# Reading an antibody interface on a Roadblock/LAMTOR2 protein

The starting design is an antibody Fv set against a Roadblock/LAMTOR2 domain-containing protein from unclassified Euryarchaeota. Structures and outcomes here are computed, not measured: each effect rests on how a prediction rates the interface.

Target: MDETLHRILNDLVAMPPVEGAMVLTSRGRILAACIPGGTDAKSLARECREVLDAGTETLAPDGSDLVRVDLRGTGGSTVVLRAGKDAILAVMTSTRTPESLSLELSRAAEAVRRAVR

Starting design: VH: QVQLVQSGAEVKETGESLNISCKVSGNSSTNYGISWVRQMPGNGLEWMGRIYLEDSHTNYRPSFQGHVTISADKSTSTAYLQWRSLKASDTAMYYCAREEGIKFDEVGKPWTLAIWGQGTMVTVSS VL: EIVMTQSPLTLPVTPGAPASISCRSSQSLLVNANYNLLDWYLQKPGQSPQLLIYLASTRFSGVPDRFSGSGSGTDFTLKISRVEAEDVGVYYCMQSWKPYDFGQGTRLEIK

Co-folded model of the target and the binder:
């Protein structure tokens, strides 16, 4: 499992706009990370879980489940995806249009879902 | 224990196709990457790209994207480097190298190139 | 793509003397606060490259302790405390953060 998660993150980081990535448990504990040294990985993990939880609460009246949140800033984007029930994939990118990565991110989230279950 | 054995030296003419191979022995797992590294005569090392044998996912250095094809056959644990039409500038030594995992606590950082093949010399004449 | 710059490019050394090779990266190689993703390789004449150092300072199995690596972020150094004849070859640094980029090499020669 750990080797598989590390390969998934290595693949993501190899893509030029991807600056870092991590896999969390659904409760926000870090399972694997490839984060540039200036980033506080534990704070980022907590914030990613909180963003997903807040979004899930927003969708609760409709009966919908939140699957992905895109946080777009002037310096790039962070994409937070659910990877099944048990995991979260967070990806930091330099692109402000993270839609261009959607196929690769979906493939990675599916691979994480299979690895963590 | 793990060894990378490359196919033999090649002498070709411009415009010909070529497929060179790198066979991994001593390992039953396919969950690893194989990189190709070029060394032109008198020059340094240049990473070209890699492939994961498990799912054939590839990463290319942009300058090599579209100029070579990296592929694998996981049933034989063999990676390939292929040209459709060789140029004289393709004359070089080509190495394959396998990633070796580094164990960290929660760090997802991958592997170093610890295991190298013996090299395949490719000579392309006009 | 991370540019890796080595100096010197040629390093003549008297047998038994120390040697020092510098490597600089265009981006920080520090990952997860503690890990510098920088490797050192030696290519002896007529041979494949061989791994000497990974994670900037960790010697690979079987590498003599006269080889040591240091540095962090963007600046790294390989040192050989007492150069031996078998140390002749070309030394490369390589970043291992976004897959791989090599430095241009440092040719170590015996005077």
């Amino acid at each position: 499992m750990d080797e598989t998660l590390h390969r998934i993150l290595n693949d993501l980081v190899a893509m030029p706009p991807v600056e870092g990535a991590m896999v969390l448990t659904s409760r926000g504990r870090i399972l694997a990370a490839c984060i540039p040294g200036g980033t506080d990985a534990k704070s980022l993990a907590r914030e990613c879980r909180e963003v997903l939880d807040a979004g899930t609460e927003t969708l609760a009246p409709d009966g919908s489940d939140l699957v992905r949140v895109d946080l777009r800033g002037t310096g790039g984007s962070t994409v937070v995806l659910r990877a099944g029930k048990d995991a979260i994939l967070a990806v930091m990118t330099s692109t402000r249009t993270p839609e261009s990565l959607s196929l690769e991110l979906s493939r990675a989230a599916e691979a994480v879902r299979r690895a963590v279950r | 224990q793990v060894q990378l054995v490359q196919s033999g030296a090649e002498v070709k003419e411009t415009g010909e196709s070529l497929n060179i191979s790198c066979k991994v022995s001593g390992n039953s797992s396919t969950n690893y990457g194989i990189s190709w590294v070029r060394q032109m005569p008198g020059n340094g090392l240049e990473w070209m790209g890699r492939i994961y044998l498990e799912d054939s996912h590839t990463n290319y250095r942009p300058s090599f994207q579209g100029h070579v094809t990296i592929s694998a056959d996981k049933s034989t644990s063999t990676a390939y480097l292929q040209w459709r039409s060789l140029k004289a500038s393709d004359t070089a030594m080509y190495y394959c190298a396998r990633e070796e995992g580094i164990k960290f606590d929660e760090v997802g950082k991958p592997w170093t190139l610890a295991i190298w093949g013996q090299g395949t010399m490719v000579t392309v004449s006009s | 793509e991370i540019v890796m710059t080595q100096s010197p490019l040629t390093l003549p050394v008297t047998p038994g003397a120390p040697a020092s090779i510098s490597c600089r990266s265009s981006q920080s190689l520090l990952v997860n606060a503690n890990y510098n993703l920088l490797d050192w390789y030696l290519q002896k004449p007529g041979q494949s490259p061989q791994l000497l150092i990974y994670l900037a300072s960790t010697r690979f199995s079987g590498v003599p302790d006269r080889f040591s690596g240091s540095g962090s972020g963007t600046d790294f150094t390989l040192k050989i405390s007492r150069v031996e004849a078998e140390d002749v070859g070309v030394y490369y640094c390589m970043q291992s953060w976004k897959p791989y980029d090599f430095g241009q090499g440092t040719r170590l020669e015996i005077k």

Numbering runs sequentially along each chain. Antibody residues are marked VH or VL.

VH faces a target helix, where Y52, E99 and W111 meet target R7, R50 hydrogen-bonds to N10, and H57 to D11. VL's CDR-L1 follows the target's strand and loop from A33 to G37, while CDR-L3 covers V13 and A14. Each mutant is built from and compared with the best design so far, the incumbent.

## 1. VL W97->R + P99->F

Problem: In CDR-L3, W97 rests on target V13, C34 and P36, and P99 on A14. True or false: VL W97->R + P99->F weakens predicted binding.

Solution: False, it strengthens, and this mutant becomes the incumbent. The pose shifts: R97 hydrogen-bonds to the target E19 backbone, F99 covers A14, VH D55 pairs with target R7, and VH V107 reaches target A33. The better fit cannot be credited to either substitution alone.

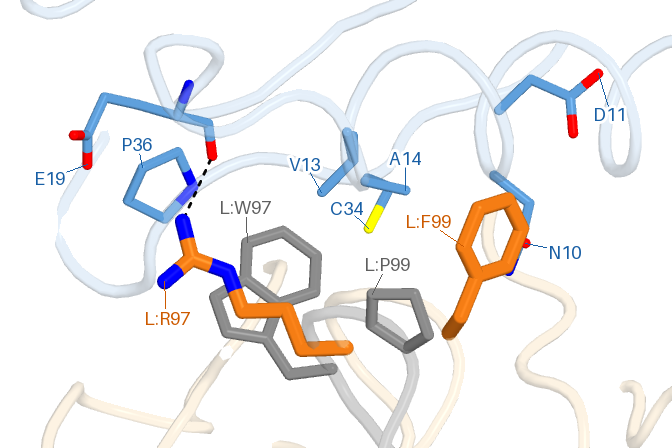
VL W97->R + P99->F near target V13, A14 and E19, with old side chains gray, new ones orange and target residues blue. Only one of the repeated predictions is pictured each time, with dashes for its possible hydrogen bonds; only those that persist from model to model count as bonds in the text.

## 2. VH Y52->V

Problem: Y52 in CDR-H2 lies against target E3 and R7. Would VH Y52->V strengthen the modelled grip?

Solution: No, it weakens sharply, and the model cannot place the antibody reliably. Valine is probably too short to replace the ring's broad contact with the helix.

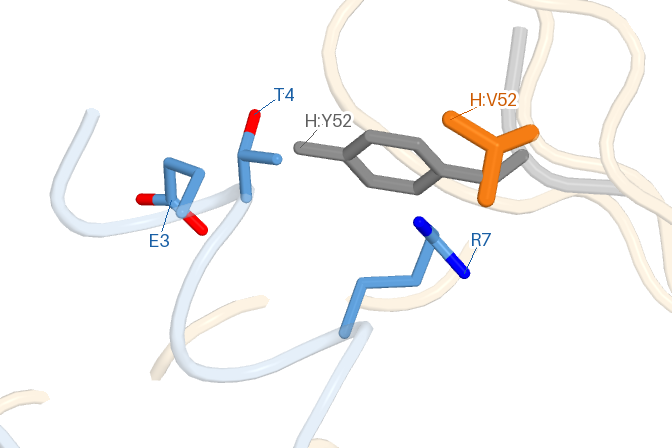
VH Y52->V, overlaid on the incumbent's pose, with target E3, T4 and R7.

## 3. VH R50->Q + VL L30->Y

Problem: VH R50 in CDR-H2 forms a salt bridge with target D11, while VL L30 in CDR-L1 touches G37 and bonds to it backbone to backbone. Does VH R50->Q + VL L30->Y push predicted affinity up or down?

Solution: Neither, it seems, so the incumbent stays. Q50 makes no lasting contact, and Y30 keeps both G37 interactions. The salt bridge looks dispensable.

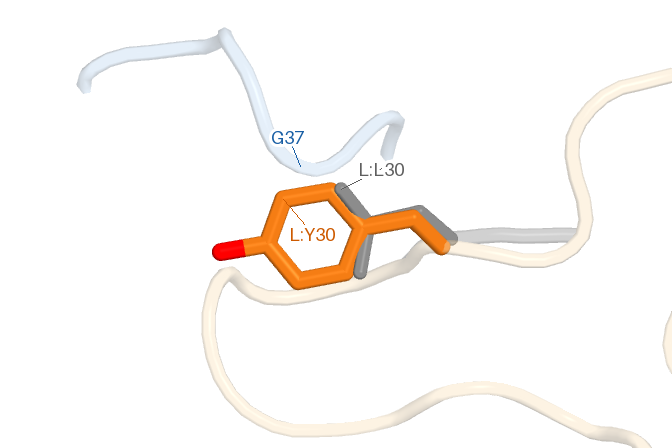
VL L30->Y beside target G37.

## 4. VL N32->K

Problem: N32 in CDR-L1 hydrogen-bonds to the backbone of target A33 and I35. True or false: VL N32->K lowers expected affinity.

Solution: True, drastically, and no dependable pose emerges. Asparagine's short amide can both donate and accept hydrogen bonds along an exposed backbone, which a long, charged lysine probably cannot imitate.

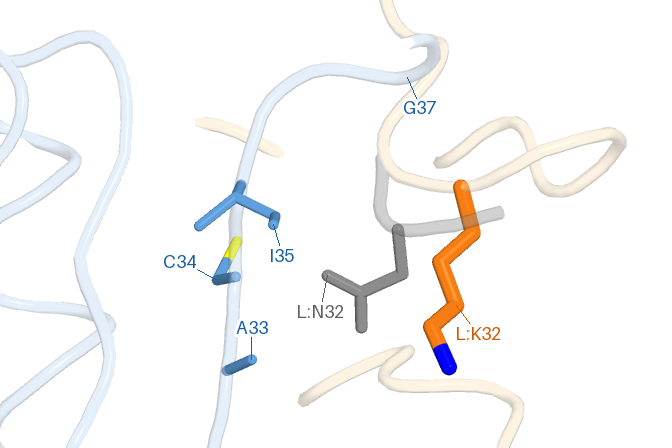
VL N32->K, overlaid on the incumbent's pose, with target A33, C34 and I35.

## 5. VH N31->S

Problem: N31 in CDR-H1 leans on target E3. Would VH N31->S tighten predicted binding?

Solution: No, it stays roughly where it was. The smaller serine only grazes E3, suggesting that this contact contributes little.

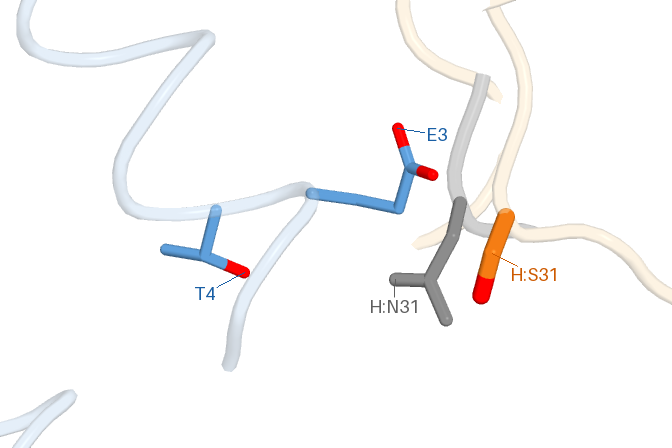
VH N31->S near target E3 and T4.

## 6. VL F99->Y

Problem: F99 covers target A14 on the helix. Which way does VL F99->Y move computed affinity?

Solution: Neither way appreciably, so F99 stays. Tyrosine keeps the A14 contact and adds a hydrogen bond to target D11. That bond may only repay the cost of displacing water.

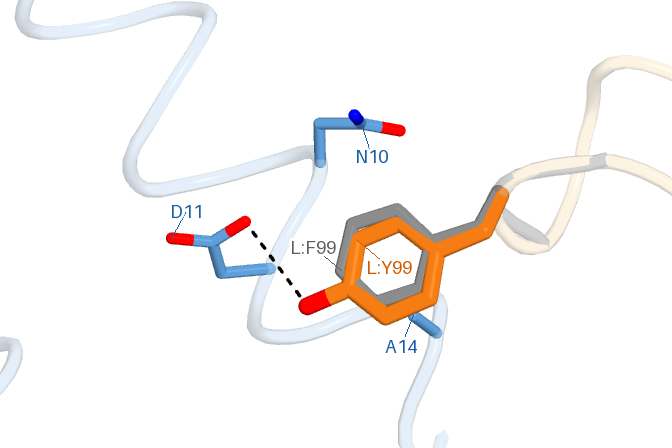
VL F99->Y with target N10, D11 and A14.

## 7. VH D55->N

Problem: D55 in CDR-H2 forms a salt bridge with target R7. True or false: VH D55->N makes a weaker binder in the model.

Solution: False; predicted binding barely shifts. Neutral N55 lets go of the target, while VH W111 gains a hydrogen bond to target E3. This charge pair also seems optional.

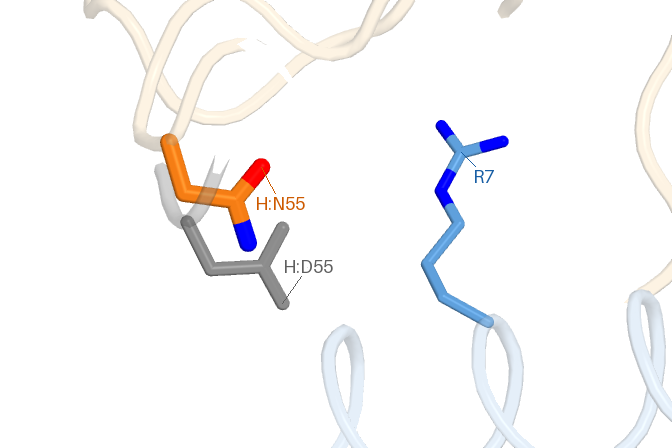
VH D55->N beside target R7.

## 8. VH V107->K

Problem: V107 in CDR-H3 sits against target I30, A32 and A33, with a backbone hydrogen bond to A33. Would VH V107->K improve the predicted hold?

Solution: No, it loosens it. Lysine retains only the I30 contact, and the backbone bond disappears. A compact, nonpolar side chain probably suits this hydrophobic strand edge better.

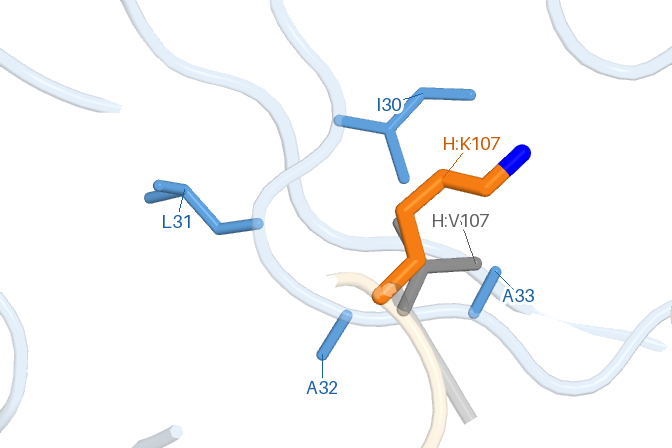
VH V107->K with target I30, A32 and A33.

## 9. VH P110->R

Problem: P110 in CDR-H3 has no consistent contact with the target. What is your guess: does VH P110->R raise or lower predicted affinity?

Solution: It raises it greatly, and this mutant becomes the incumbent. R110 hydrogen-bonds to target N10 and lies against N10 and C34, spanning helix and strand. VL A33 also gains a backbone bond to target G37. The added reach may help, as may freeing the loop from proline's constraint.

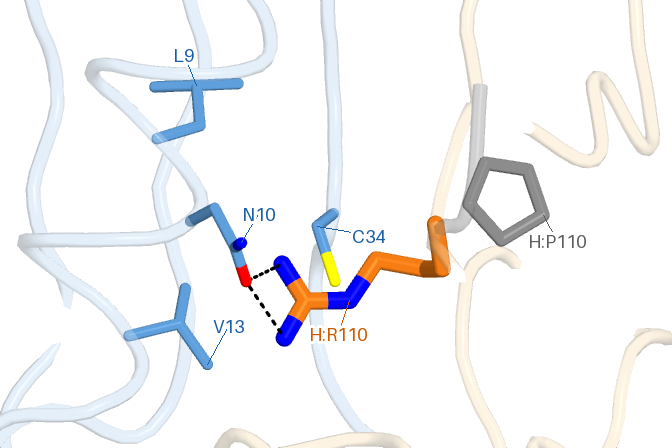
VH P110->R with target N10, V13 and C34.

## 10. VH H57->R

Problem: H57 in CDR-H2 touches and hydrogen-bonds to target D11. True or false: VH H57->R reduces modelled affinity.

Solution: False; it hardly changes, and H57 stays. Arginine forms a salt bridge with D11, but VH N59 loses its bond there, and target R7 swaps VH D55 for VH E99. The polar network apparently just rearranges.

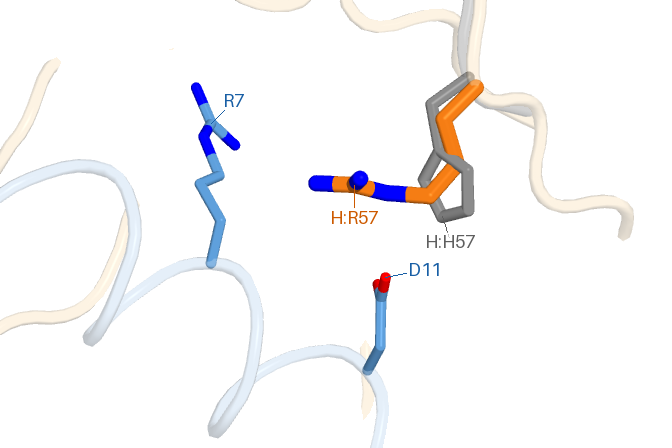
VH H57->R near target R7 and D11.

## 11. VH R110->K + VL F99->W

Problem: VH R110 contacts target N10 and C34, and VL F99 covers N10 and A14. Would VH R110->K + VL F99->W strengthen the computed grip?

Solution: No, it holds about level, and the incumbent remains. W99 keeps both contacts, while K110 makes no stable ones. Unless tryptophan compensates, arginine's earlier benefit may owe more to positive charge or proline's removal than to its particular contacts.

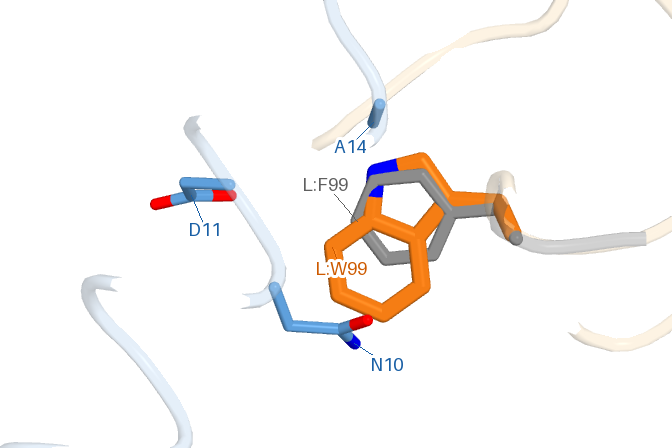
VL F99->W with target N10, D11 and A14.

## 12. VL L30->Y

Problem: L30 still touches target G37 and bonds to its backbone. On its own, does VL L30->Y send expected affinity up or down?

Solution: Neither. Tyrosine preserves both interactions, although VL A33 loses touch with target G37 and G38. A bond made through the backbone plausibly leaves some freedom in the side chain.

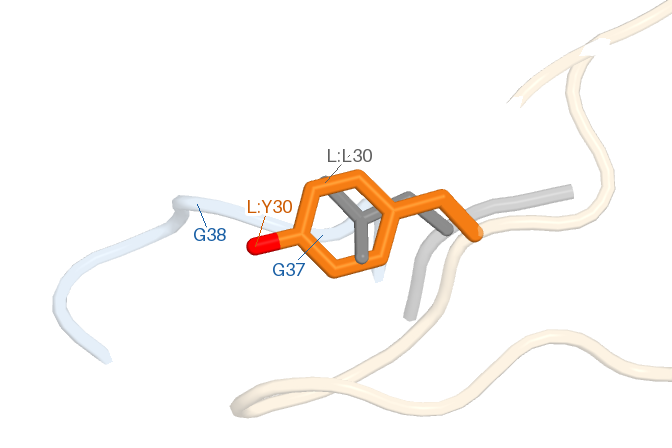
VL L30->Y near target G37 and G38.

## 13. VH G108->D

Problem: G108 in CDR-H3 only brushes target H6 and A33. True or false: VH G108->D weakens predicted binding.

Solution: True, and by a lot. Aspartate makes the same faint contacts, but neighboring VH V107 no longer packs against target A32 and A33. The loop may need glycine's small size or backbone flexibility to seat that valine.

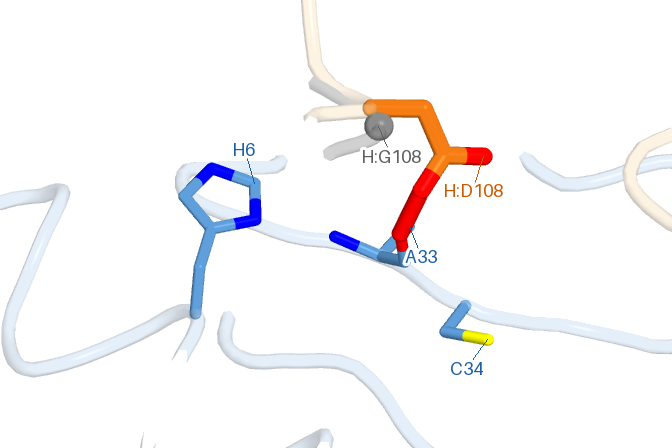
VH G108->D with target H6, A33 and C34.

## 14. VH W111->T

Problem: W111 in CDR-H3 spreads across target H6, R7 and N10. Would VH W111->T give a firmer modelled grip?

Solution: No, it stays much the same, so W111 is kept. Threonine has no persistent contact with the helix. The contacts do not explain why losing so large a ring costs so little.

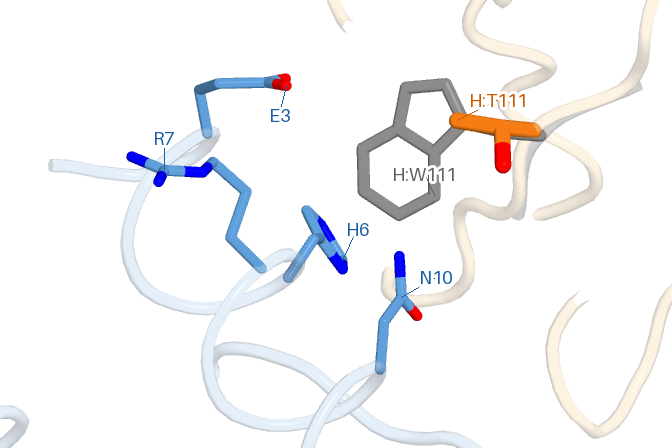
VH W111->T with target H6, R7 and N10.

## 15. VL L37->F

Problem: L37 in CDR-L1 makes no regular target contact. Where would you expect VL L37->F to take predicted affinity?

Solution: Down. Phenylalanine scarcely reaches target C34, while VH R110 and VL F99 both stop packing against target N10. The extra bulk may disturb the surrounding loops.

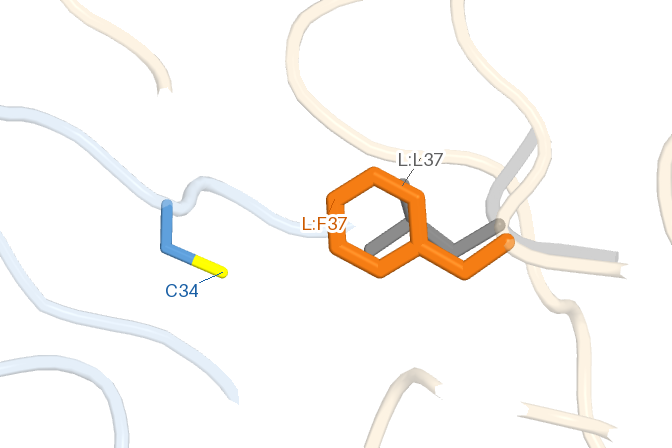
VL L37->F beside target C34.

## 16. VL V31->L

Problem: V31 in CDR-L1 rests on target C34. True or false: VL V31->L lowers computed affinity.

Solution: True, steeply. Leucine touches both C34 and I35, but VL A33 loses target G37 and G38, and VL R97 loses a salt bridge with target E19. The longer side chain probably nudges the light chain out of a close fit.

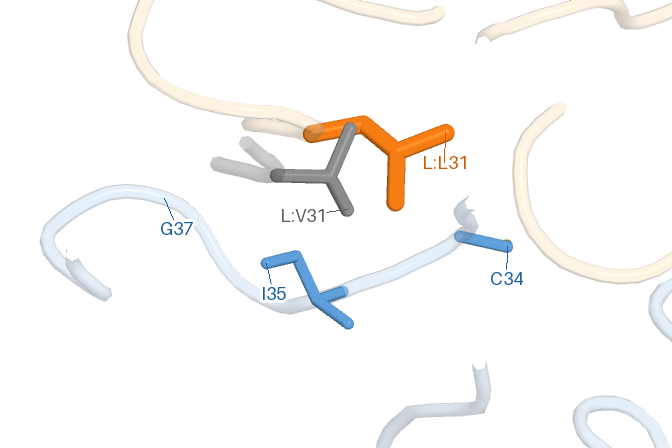
VL V31->L with target C34, I35 and G37.

## What this target wants

The best design is mutant 9, carrying VL W97->R + P99->F and VH P110->R. It has a confidently modelled interface and is predicted to bind far better than the start.

Final design: VH: QVQLVQSGAEVKETGESLNISCKVSGNSSTNYGISWVRQMPGNGLEWMGRIYLEDSHTNYRPSFQGHVTISADKSTSTAYLQWRSLKASDTAMYYCAREEGIKFDEVGKRWTLAIWGQGTMVTVSS VL: EIVMTQSPLTLPVTPGAPASISCRSSQSLLVNANYNLLDWYLQKPGQSPQLLIYLASTRFSGVPDRFSGSGSGTDFTLKISRVEAEDVGVYYCMQSRKFYDFGQGTRLEIK

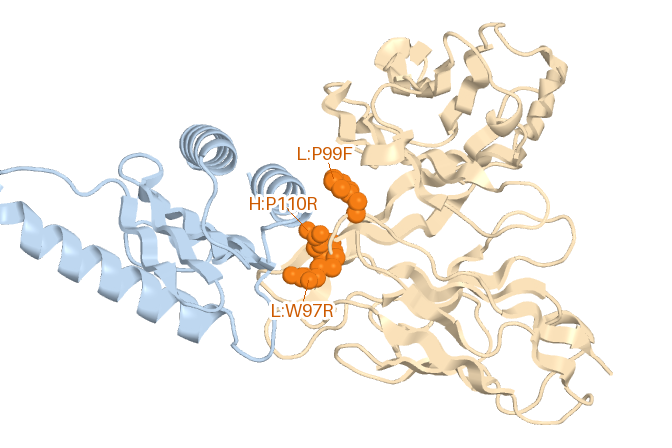
The whole final complex, with the target pale blue, the antibody pale orange and side chains that differ from the start as orange spheres.

The predictions favor a close fit along the target's stretch from I30 to G37. That means a compact hydrophobe at VH 107, glycine at VH 108, valine at VL 31 against target C34, and asparagine at VL 32 to bond with the target backbone.

On the helix, they favor tyrosine at VH 52 against target R7, and arginine, or possibly lysine, in place of proline at VH 110. Arginine at VL 97, facing target E19, is favored together with an aromatic ring at VL 99 over A14. Individual charge pairs with target R7 and D11 appear negotiable, as do the side chains at VH 31, VH 111 and VL 30.

The changes to avoid, by these predictions, are shrinking VH Y52, placing charge at VH 107, VH 108 or VL 32, and adding bulk at VL 31 or VL 37.